Shaping a nanobody against bleomycin resistance protein

The target is bleomycin resistance protein, which protects bacteria by sequestering the antibiotic. The site is a patch of strands and loops where aromatic side chains lie among charged ones.

Target sequence: MSAEEVIPILRVGDAAEAVGWYARLGFVQRWEHRFEPGLPVFTEVARGRVRLYLSEHEGDARPDTLVYLRVADIDAVAAEFGVRVEEAPWGRELELRDPDGNRIRAGEVRD

Starting nanobody: QVQLQESGGGLVQPGGSLRLSCAASGTISSLNAMGWYRQAPGKERELVASILPLGRAYYAESVEGRFTISRDNVKNTLYLQMNSLKPEDTAMYYCRDFYSNSWGQGTQVTVSS

Folding the sequences together gives this model.
Amino acid sequence: MSAEEVIPILRVGDAAEAVGWYARLGFVQRWEHRFEPGLPVFTEVARGRVRLYLSEHEGDARPDTLVYLRVADIDAVAAEFGVRVEEAPWGRELELRDPDGNRIRAGEVRD
Amino acid sequence: QVQLQESGGGLVQPGGSLRLSCAASGTISSLNAMGWYRQAPGKERELVASILPLGRAYYAESVEGRFTISRDNVKNTLYLQMNSLKPEDTAMYYCRDFYSNSWGQGTQVTVSS
């Protein structure tokens, strides 16, 4: 029996554009499905063991979804997107918006 | 690594029914997208039906209303229920897991009057 996991599903308007944006955050597209030309795309992007689904299908996910992502090198993320890291008592964080308004809040992994 | 095995094909008269099965083994997730393809002699392999991780299904126009794709996540088995079969449905049928891009070896469906 496989280990349990959670895979967030994000609503996107254009999967190709979204895949490009998530690539800047270190995600790699693993597979995609479009039944025939003109139909909506469903795709998976992954960063290490972190997996996300991106869906053009109406009803698969609500827009403006928030995902919290723990990352090992938050400064690399901040540099890529030109944003500041915010300091808080519980750790260092930043927030990004993808092209469709989904929010990726990134927090630094603590040891 | 996913291994796929189709079964359930055979010879059937027009108007008949068959249920194809595709047993999956190895590392497979119930969240993967899967599909059924078919290939008639001298033709390209075509996507007949697919099922997405959330259960949304798509069908080729030529089979819509007659074929139903489904999946049993406990048994890791994909099904294709084929009703009102026509001679044009005669083909080798293959299942595919889109995540691993794995294919089965196929099962023959022959619809002959």
């Amino acid at each position: 029996m496989s280990a349990e996991e959670v895979i967030p599903i994000l609503r996107v308007g254009d999967a190709a554009e979204a895949v490009g944006w998530y690539a800047r955050l270190g995600f790699v597209q693993r597979w995609e499905h479009r039944f025939e030309p003109g139909l909506p795309v469903f795709t998976e992007v992954a960063r290490g063991r972190v997996r996300l689904y991106l869906s053009e299908h109406e009803g698969d996910a609500r827009p403006d979804t928030l995902v919290y992502l723990r990352v090992a090198d938050i400064d690399a993320v901040a540099a890529e997107f030109g944003v500041r890291v915010e300091e808080a008592p519980w750790g260092r964080e930043l927030e990004l918006r993808d092209p469709d308004g989904n929010r990726i809040r990134a927090g630094e992994v603590r040891d | 690594q996913v291994q796929l095995q189709e079964s359930g094909g055979g010879l059937v008269q027009p108007g008949g029914s068959l249920r194809l099965s595709c047993a999956a083994s190895g590392t497979i997730s119930s969240l993967n997208a899967m599909g059924w393809y078919r290939q008639a002699p001298g033709k390209e392999r075509e996507l007949v039906a697919s099922i997405l991780p959330l259960g949304r299904a798509y069908y080729a126009e030529s089979v819509e209303g007659r074929f139903t794709i489904s999946r049993d996540n406990v048994k890791n088995t994909l099904y294709l229920q084929m009703n009102s079969l026509k001679p044009e449905d005669t083909a080798m049928y293959y299942c595919r897991d889109f995540y691993s891009n794995s294919w089965g070896q196929g099962t023959q469906v022959t619809v002959s009057s």

Numbering runs sequentially along each chain, with no antibody scheme. Every structure here is a computed prediction, and every outcome is judged from the modelled interface rather than measured.

At the start, the binder's CDR2 spans target Trp31, His33, Phe35, Phe42, His57 and Asp60. CDR1 and CDR3 also meet Trp31, and the binder's framework Leu47 rests against target Phe35.

The first trial makes Leu52Lys and Tyr59Ser in CDR2, and the binder is predicted to grip far more loosely. Leu52 lies against target His33, Phe42 and His57, while Tyr59 only grazes Phe35. Lysine may be unwelcome among those rings, but the variant cannot be placed reliably, and either substitution could be responsible.

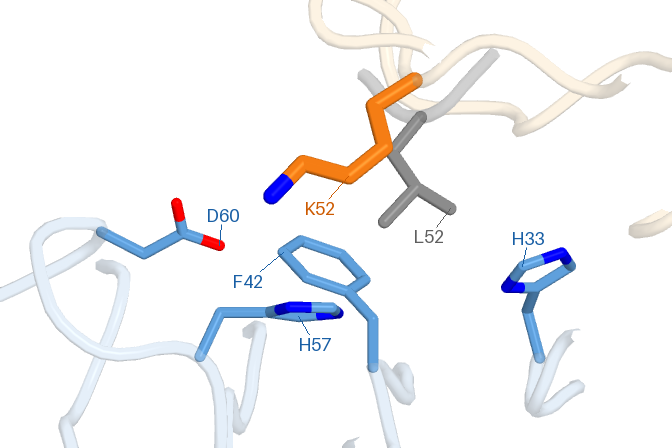
Leu52Lys overlaid on the earlier pose, with the old side chain gray, the new one orange, and target His33, Phe42, His57 and Asp60 blue. Dashes in these pictures mark polar contacts in a single prediction; the text follows the consensus of the predictions, so the two can differ.

Ala33Pro, in CDR1, likely leaves predicted complex formation about unaffected. Proline touches target Trp31 as alanine does, while binder Leu54 and Tyr99 lose contact with target Asp60 and Glu44, respectively. The starting sequence remains the working design.

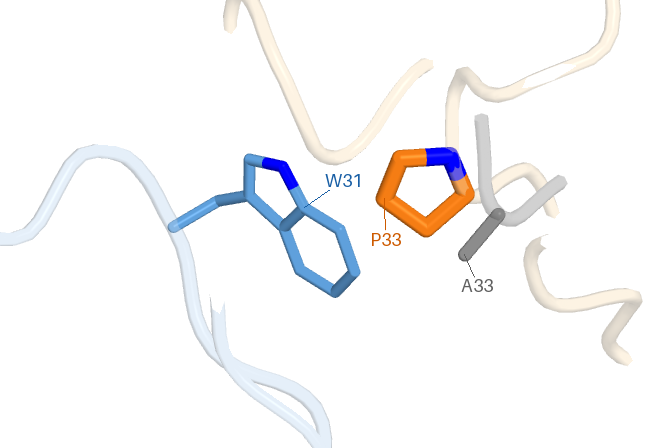
Ala33Pro beside target Trp31.

With Ser50Leu and Arg56Tyr in CDR2, the modelled association seems to deteriorate. Ser50 hydrogen-bonds to target His33, and Arg56 bonds to target His57 and the Glu58 backbone while forming a salt bridge with Asp60. No dependable pose emerges, perhaps because leucine lacks the hydroxyl and tyrosine the charge.

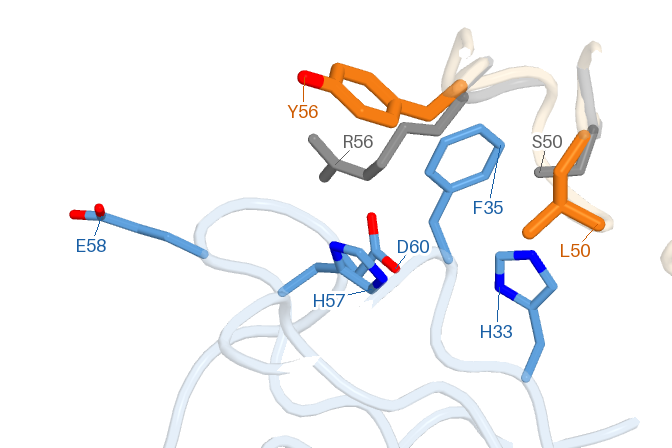
Ser50Leu and Arg56Tyr on the earlier pose, near target His33, His57 and Asp60.

Ser50Asp is predicted to be strongly detrimental to binding. Serine fits against target His33 and Phe35, where a carboxylate would probably be costly to bury, though the variant's placement is too uncertain to confirm that.

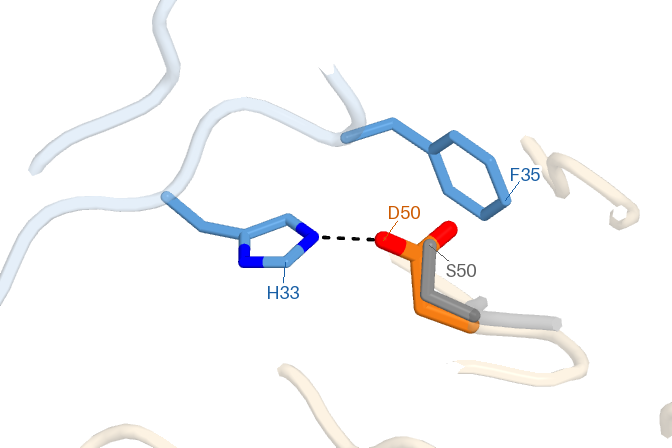
Ser50Asp with target His33 and Phe35.

Once Tyr58Val in CDR2 and Phe98Gln in CDR3 are in the sequence, computed affinity is much lower. Tyr58 touches target His33, Phe35 and Leu39 and hydrogen-bonds to His57, and Phe98 also leans on His33. Removing both rings plausibly strips away too much contact surface, and no convincing complex remains.

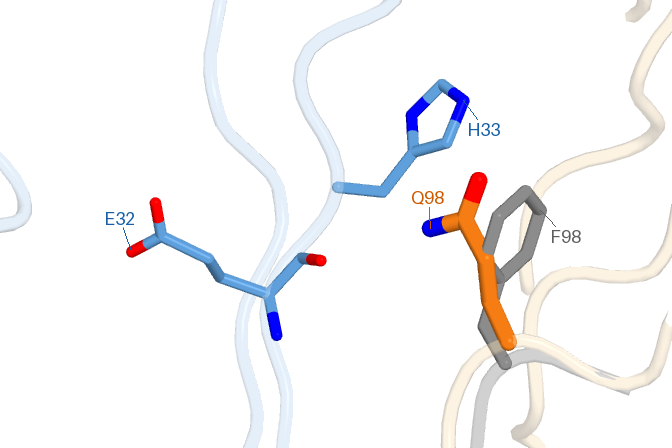
Phe98Gln on the earlier pose, beside target Glu32 and His33.

Once Pro53Ile and Leu54Ala are made in CDR2, the expected grip is far looser. Binder Pro53 sits against target Trp31, Phe42 and Tyr53, and Leu54 reaches target Ile9 and Asp60. The pose becomes uncertain, possibly because the loop loses both a backbone restraint and hydrophobic bulk.

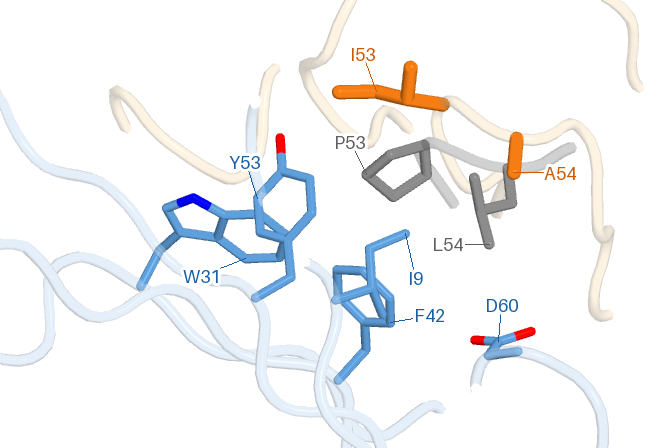
Pro53Ile and Leu54Ala on the earlier pose, near target Ile9, Trp31, Phe42 and Tyr53.

Leu54Phe is predicted to strongly disfavor complex formation. A rigid ring may not fit where leucine meets target Ile9 and Asp60, but there is no trustworthy pose in which to check.

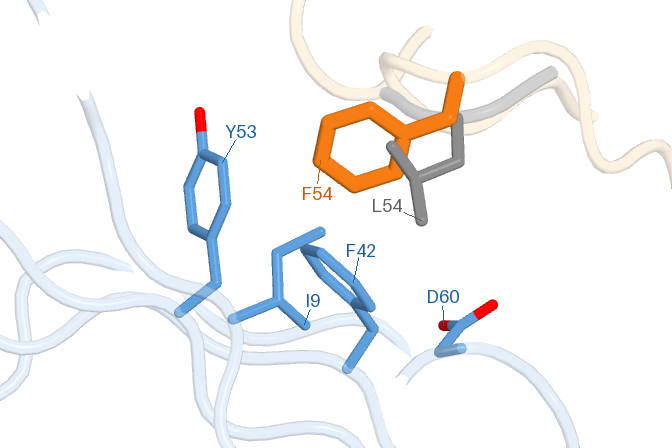
Leu54Phe with target Ile9, Phe42, Tyr53 and Asp60.

With Leu52Arg and the CDR3 substitution Tyr99Leu, the modelled association deteriorates sharply. Position 52 again takes a positive charge beside target His33 and Phe42, and position 99 gives up the ring that meets target Trp31 and Glu44. Either could explain why the binder finds no settled position.

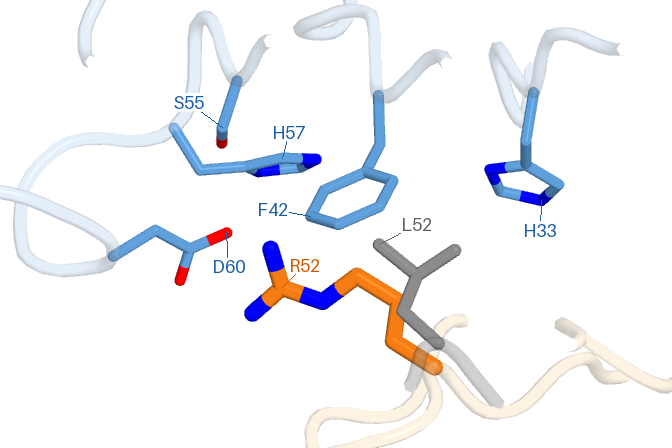
Leu52Arg on the earlier pose, near target His33, Phe42 and His57.

Ala33Pro together with Leu54Ile is predicted to be highly beneficial for binding. The pose shifts: Pro33 stays on target Trp31, while Ile54 meets target Phe42 and Tyr53 instead of Ile9 and Asp60. Binder Pro53 gives up those two rings, and Tyr58 leaves target Leu39. Since proline alone is neutral, the gain seems to need isoleucine, whose branched shape may suit the aromatic patch. Both substitutions enter the working design.

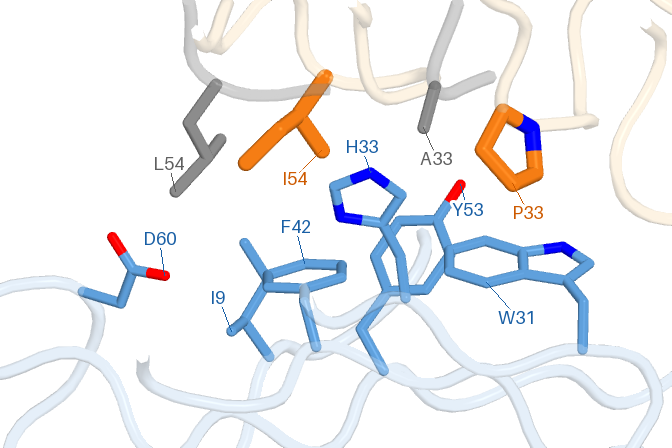
Ala33Pro and Leu54Ile with target Trp31, Phe42 and Tyr53.

Once Pro33Ala and Tyr99Asp are in the sequence, predicted affinity is lower. Both positions still touch target Trp31, and Asp99 turns tyrosine's contact with target Arg30 into a salt bridge. However, binder Ile54 slips from target Tyr53 toward Asp60, and Tyr58 loses target His33, which may outweigh the new charge pair.

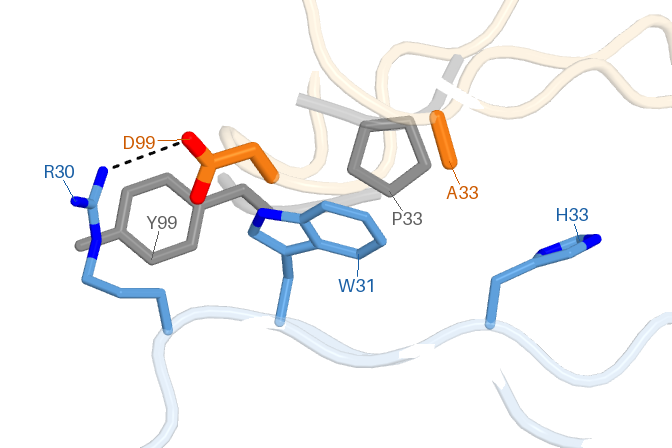
Pro33Ala and Tyr99Asp with target Arg30, Trp31 and His33.

Once Arg56Phe and Tyr99Ser are made, the binder is expected to grip far more loosely than the working design. Phenylalanine cannot keep the salt bridge to target Asp60, and serine offers little to cover target Arg30 and Trp31. Both losses are inferred, as the variant's pose is unresolved.

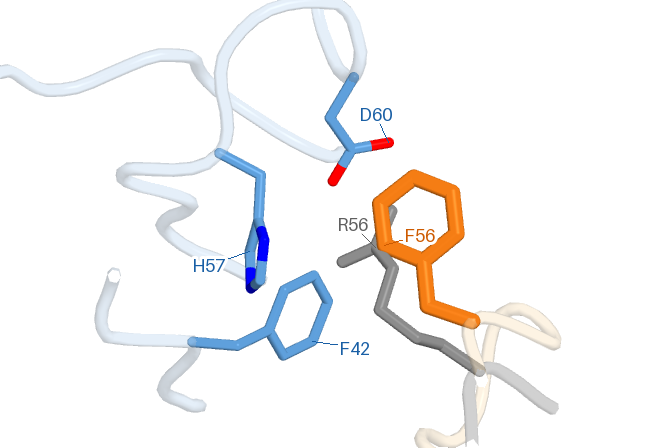
Arg56Phe with target Phe42, His57 and Asp60.

Leu52Glu likely favors complex formation in the model. Glutamate keeps leucine's contact with target Phe42 and drops the one with His33, so the contacts do not explain the gain. This spot may prefer negative to positive charge, although lysine and arginine each came with a second substitution. Glu52 is carried forward.

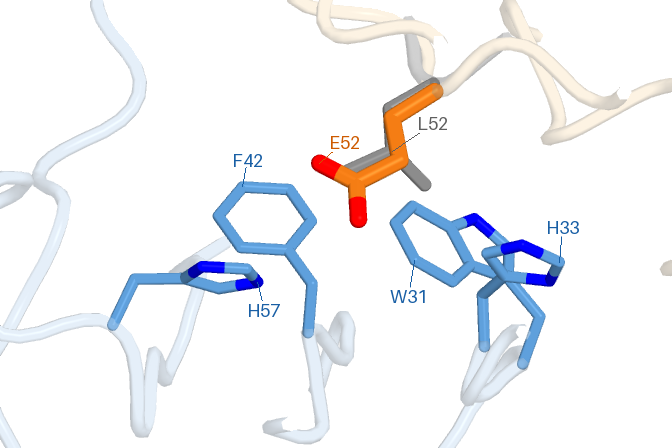
Leu52Glu with target Trp31, His33, Phe42 and His57.

With Ser50Trp, the predicted association deteriorates badly. Tryptophan removes the hydroxyl that bonds to target His33 and probably crowds Phe35, and no credible pose results. Taken with leucine and aspartate, this suggests a space suited to a small, neutral, polar residue.

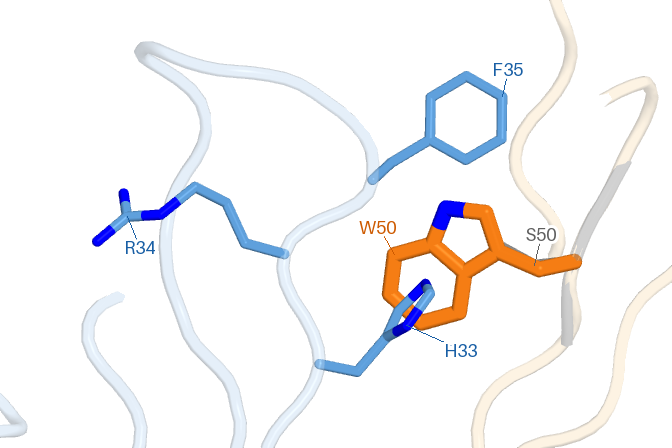
Ser50Trp on the earlier pose, near target His33, Arg34 and Phe35.

Asn32Arg in CDR1, paired with Tyr99Asp, is computed to be beneficial for binding. Asp99 again forms a salt bridge with target Arg30 and stays against Trp31, while binder Glu52 picks up target His33 and Tyr58 regains target Leu39. Asn32 only brushes Trp31, and its replacement puts a positive charge near target Arg30, ordinarily a liability. The salt bridge may offset that, but neither substitution is tested alone. Both join the working design.

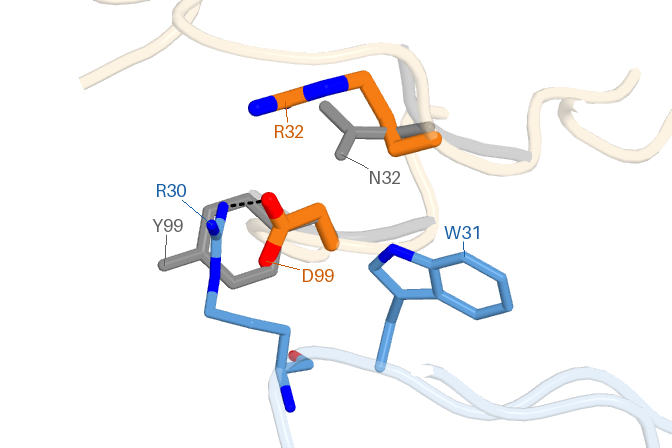
Asn32Arg and Tyr99Asp with target Arg30 and Trp31.

Once Arg56Phe and Phe98Tyr are in the sequence, expected affinity is far lower. Tyr98 keeps the contact with target His33. Phe56 still rests on target His57 but loses the hydrogen bond to it and the salt bridge to Asp60. Those losses may dominate, despite gains such as a hydrogen bond from binder Glu52 to target His33.

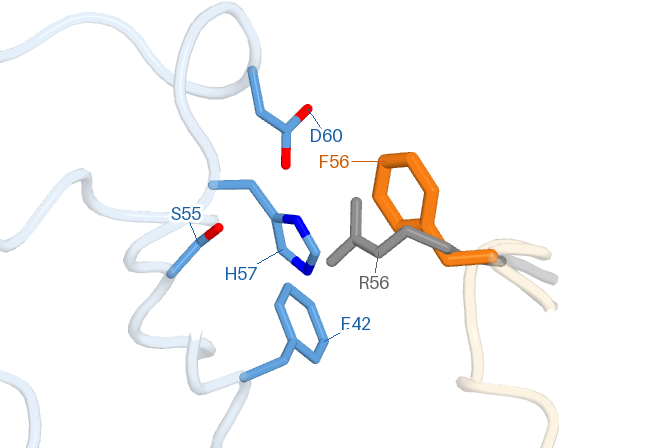
Arg56Phe with target Phe42, Ser55, His57 and Asp60.

Once Arg56His is made, the predicted grip is much looser. Histidine touches target His57 and even hydrogen-bonds to Asp60, yet the salt bridge and arginine's hydrogen bond to His57 are gone. Binder Glu52 now bonds to His57 without making up the difference, so arginine's reach and charge appear to matter.

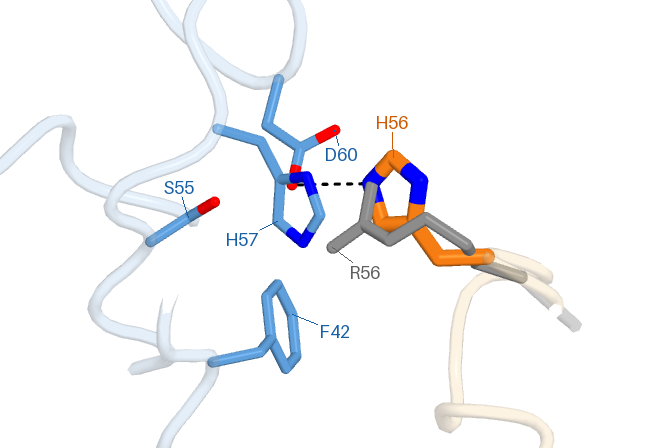
Arg56His with target Phe42, Ser55, His57 and Asp60.

Pro33Ala, now on its own, strongly disfavors the modelled complex. In the working design, proline touches target Trp31 and His33. Alanine reaches only Trp31, and binder Glu52 loses His33 as well. Proline is neutral in the starting sequence, so its value seems to depend on the substitutions made around it.

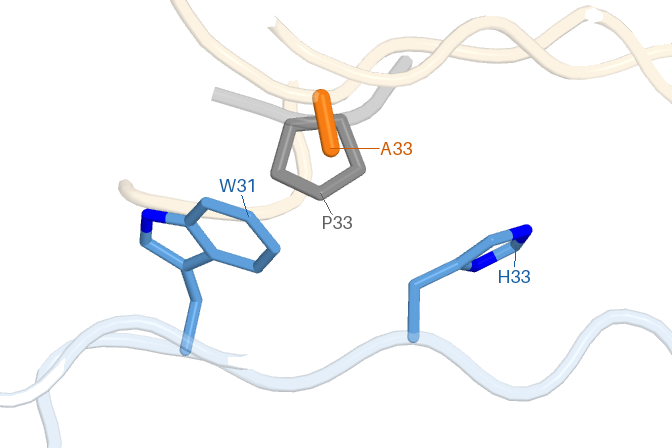
Pro33Ala with target Trp31 and His33.

With Pro33Ser and Met34Ala in CDR1, the computed association deteriorates greatly. Serine removes the ring that meets target Trp31 and His33, while Met34 has no lasting target contact and may instead support the loop from within. The variant has no well-defined pose, and the two effects cannot be separated.

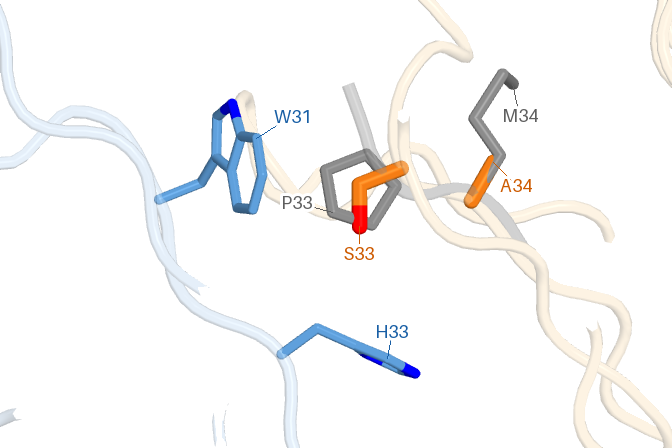
Pro33Ser and Met34Ala on the earlier pose, near target Trp31 and His33.

The best design overall carries Asn32Arg, Ala33Pro, Leu52Glu, Leu54Ile and Tyr99Asp. It is predicted to bind far better than the start, and its interface is modelled with confidence.

Final sequence: QVQLQESGGGLVQPGGSLRLSCAASGTISSLRPMGWYRQAPGKERELVASIEPIGRAYYAESVEGRFTISRDNVKNTLYLQMNSLKPEDTAMYYCRDFDSNSWGQGTQVTVSS

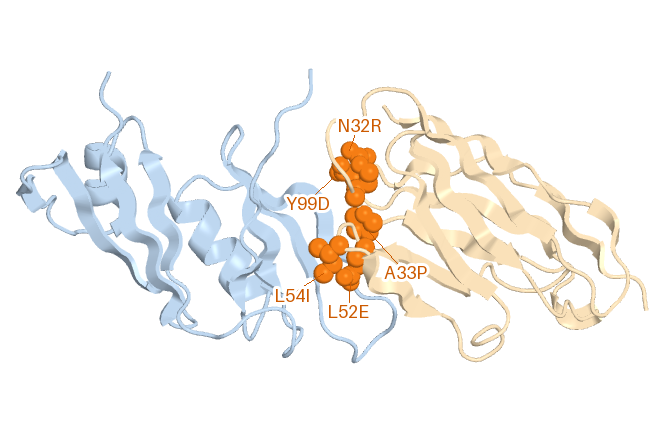
The final complex, with the target pale blue, the binder pale orange and the side chains that differ from the start as orange spheres.

The predictions favor a binder that fits compact side chains against this target's aromatic residues and pairs with the charges on either side. That means Pro33 against target Trp31 and His33, Ile54 against target Phe42 and Tyr53, and a small Ser50 hydrogen-bonding to target His33. Glutamate is preferred over leucine at binder position 52, and Arg56 and Asp99 form salt bridges with target Asp60 and Arg30, respectively, though Asp99 is favored only in combination. Binder Pro53, Tyr58 and Phe98 look worth keeping, on the evidence of paired substitutions.

The predictions argue against bulk or negative charge at binder position 50, phenylalanine at 54, replacing Arg56, and removing Pro33 once the interface has settled around it. Less certainly, they also disfavor positive charge at position 52.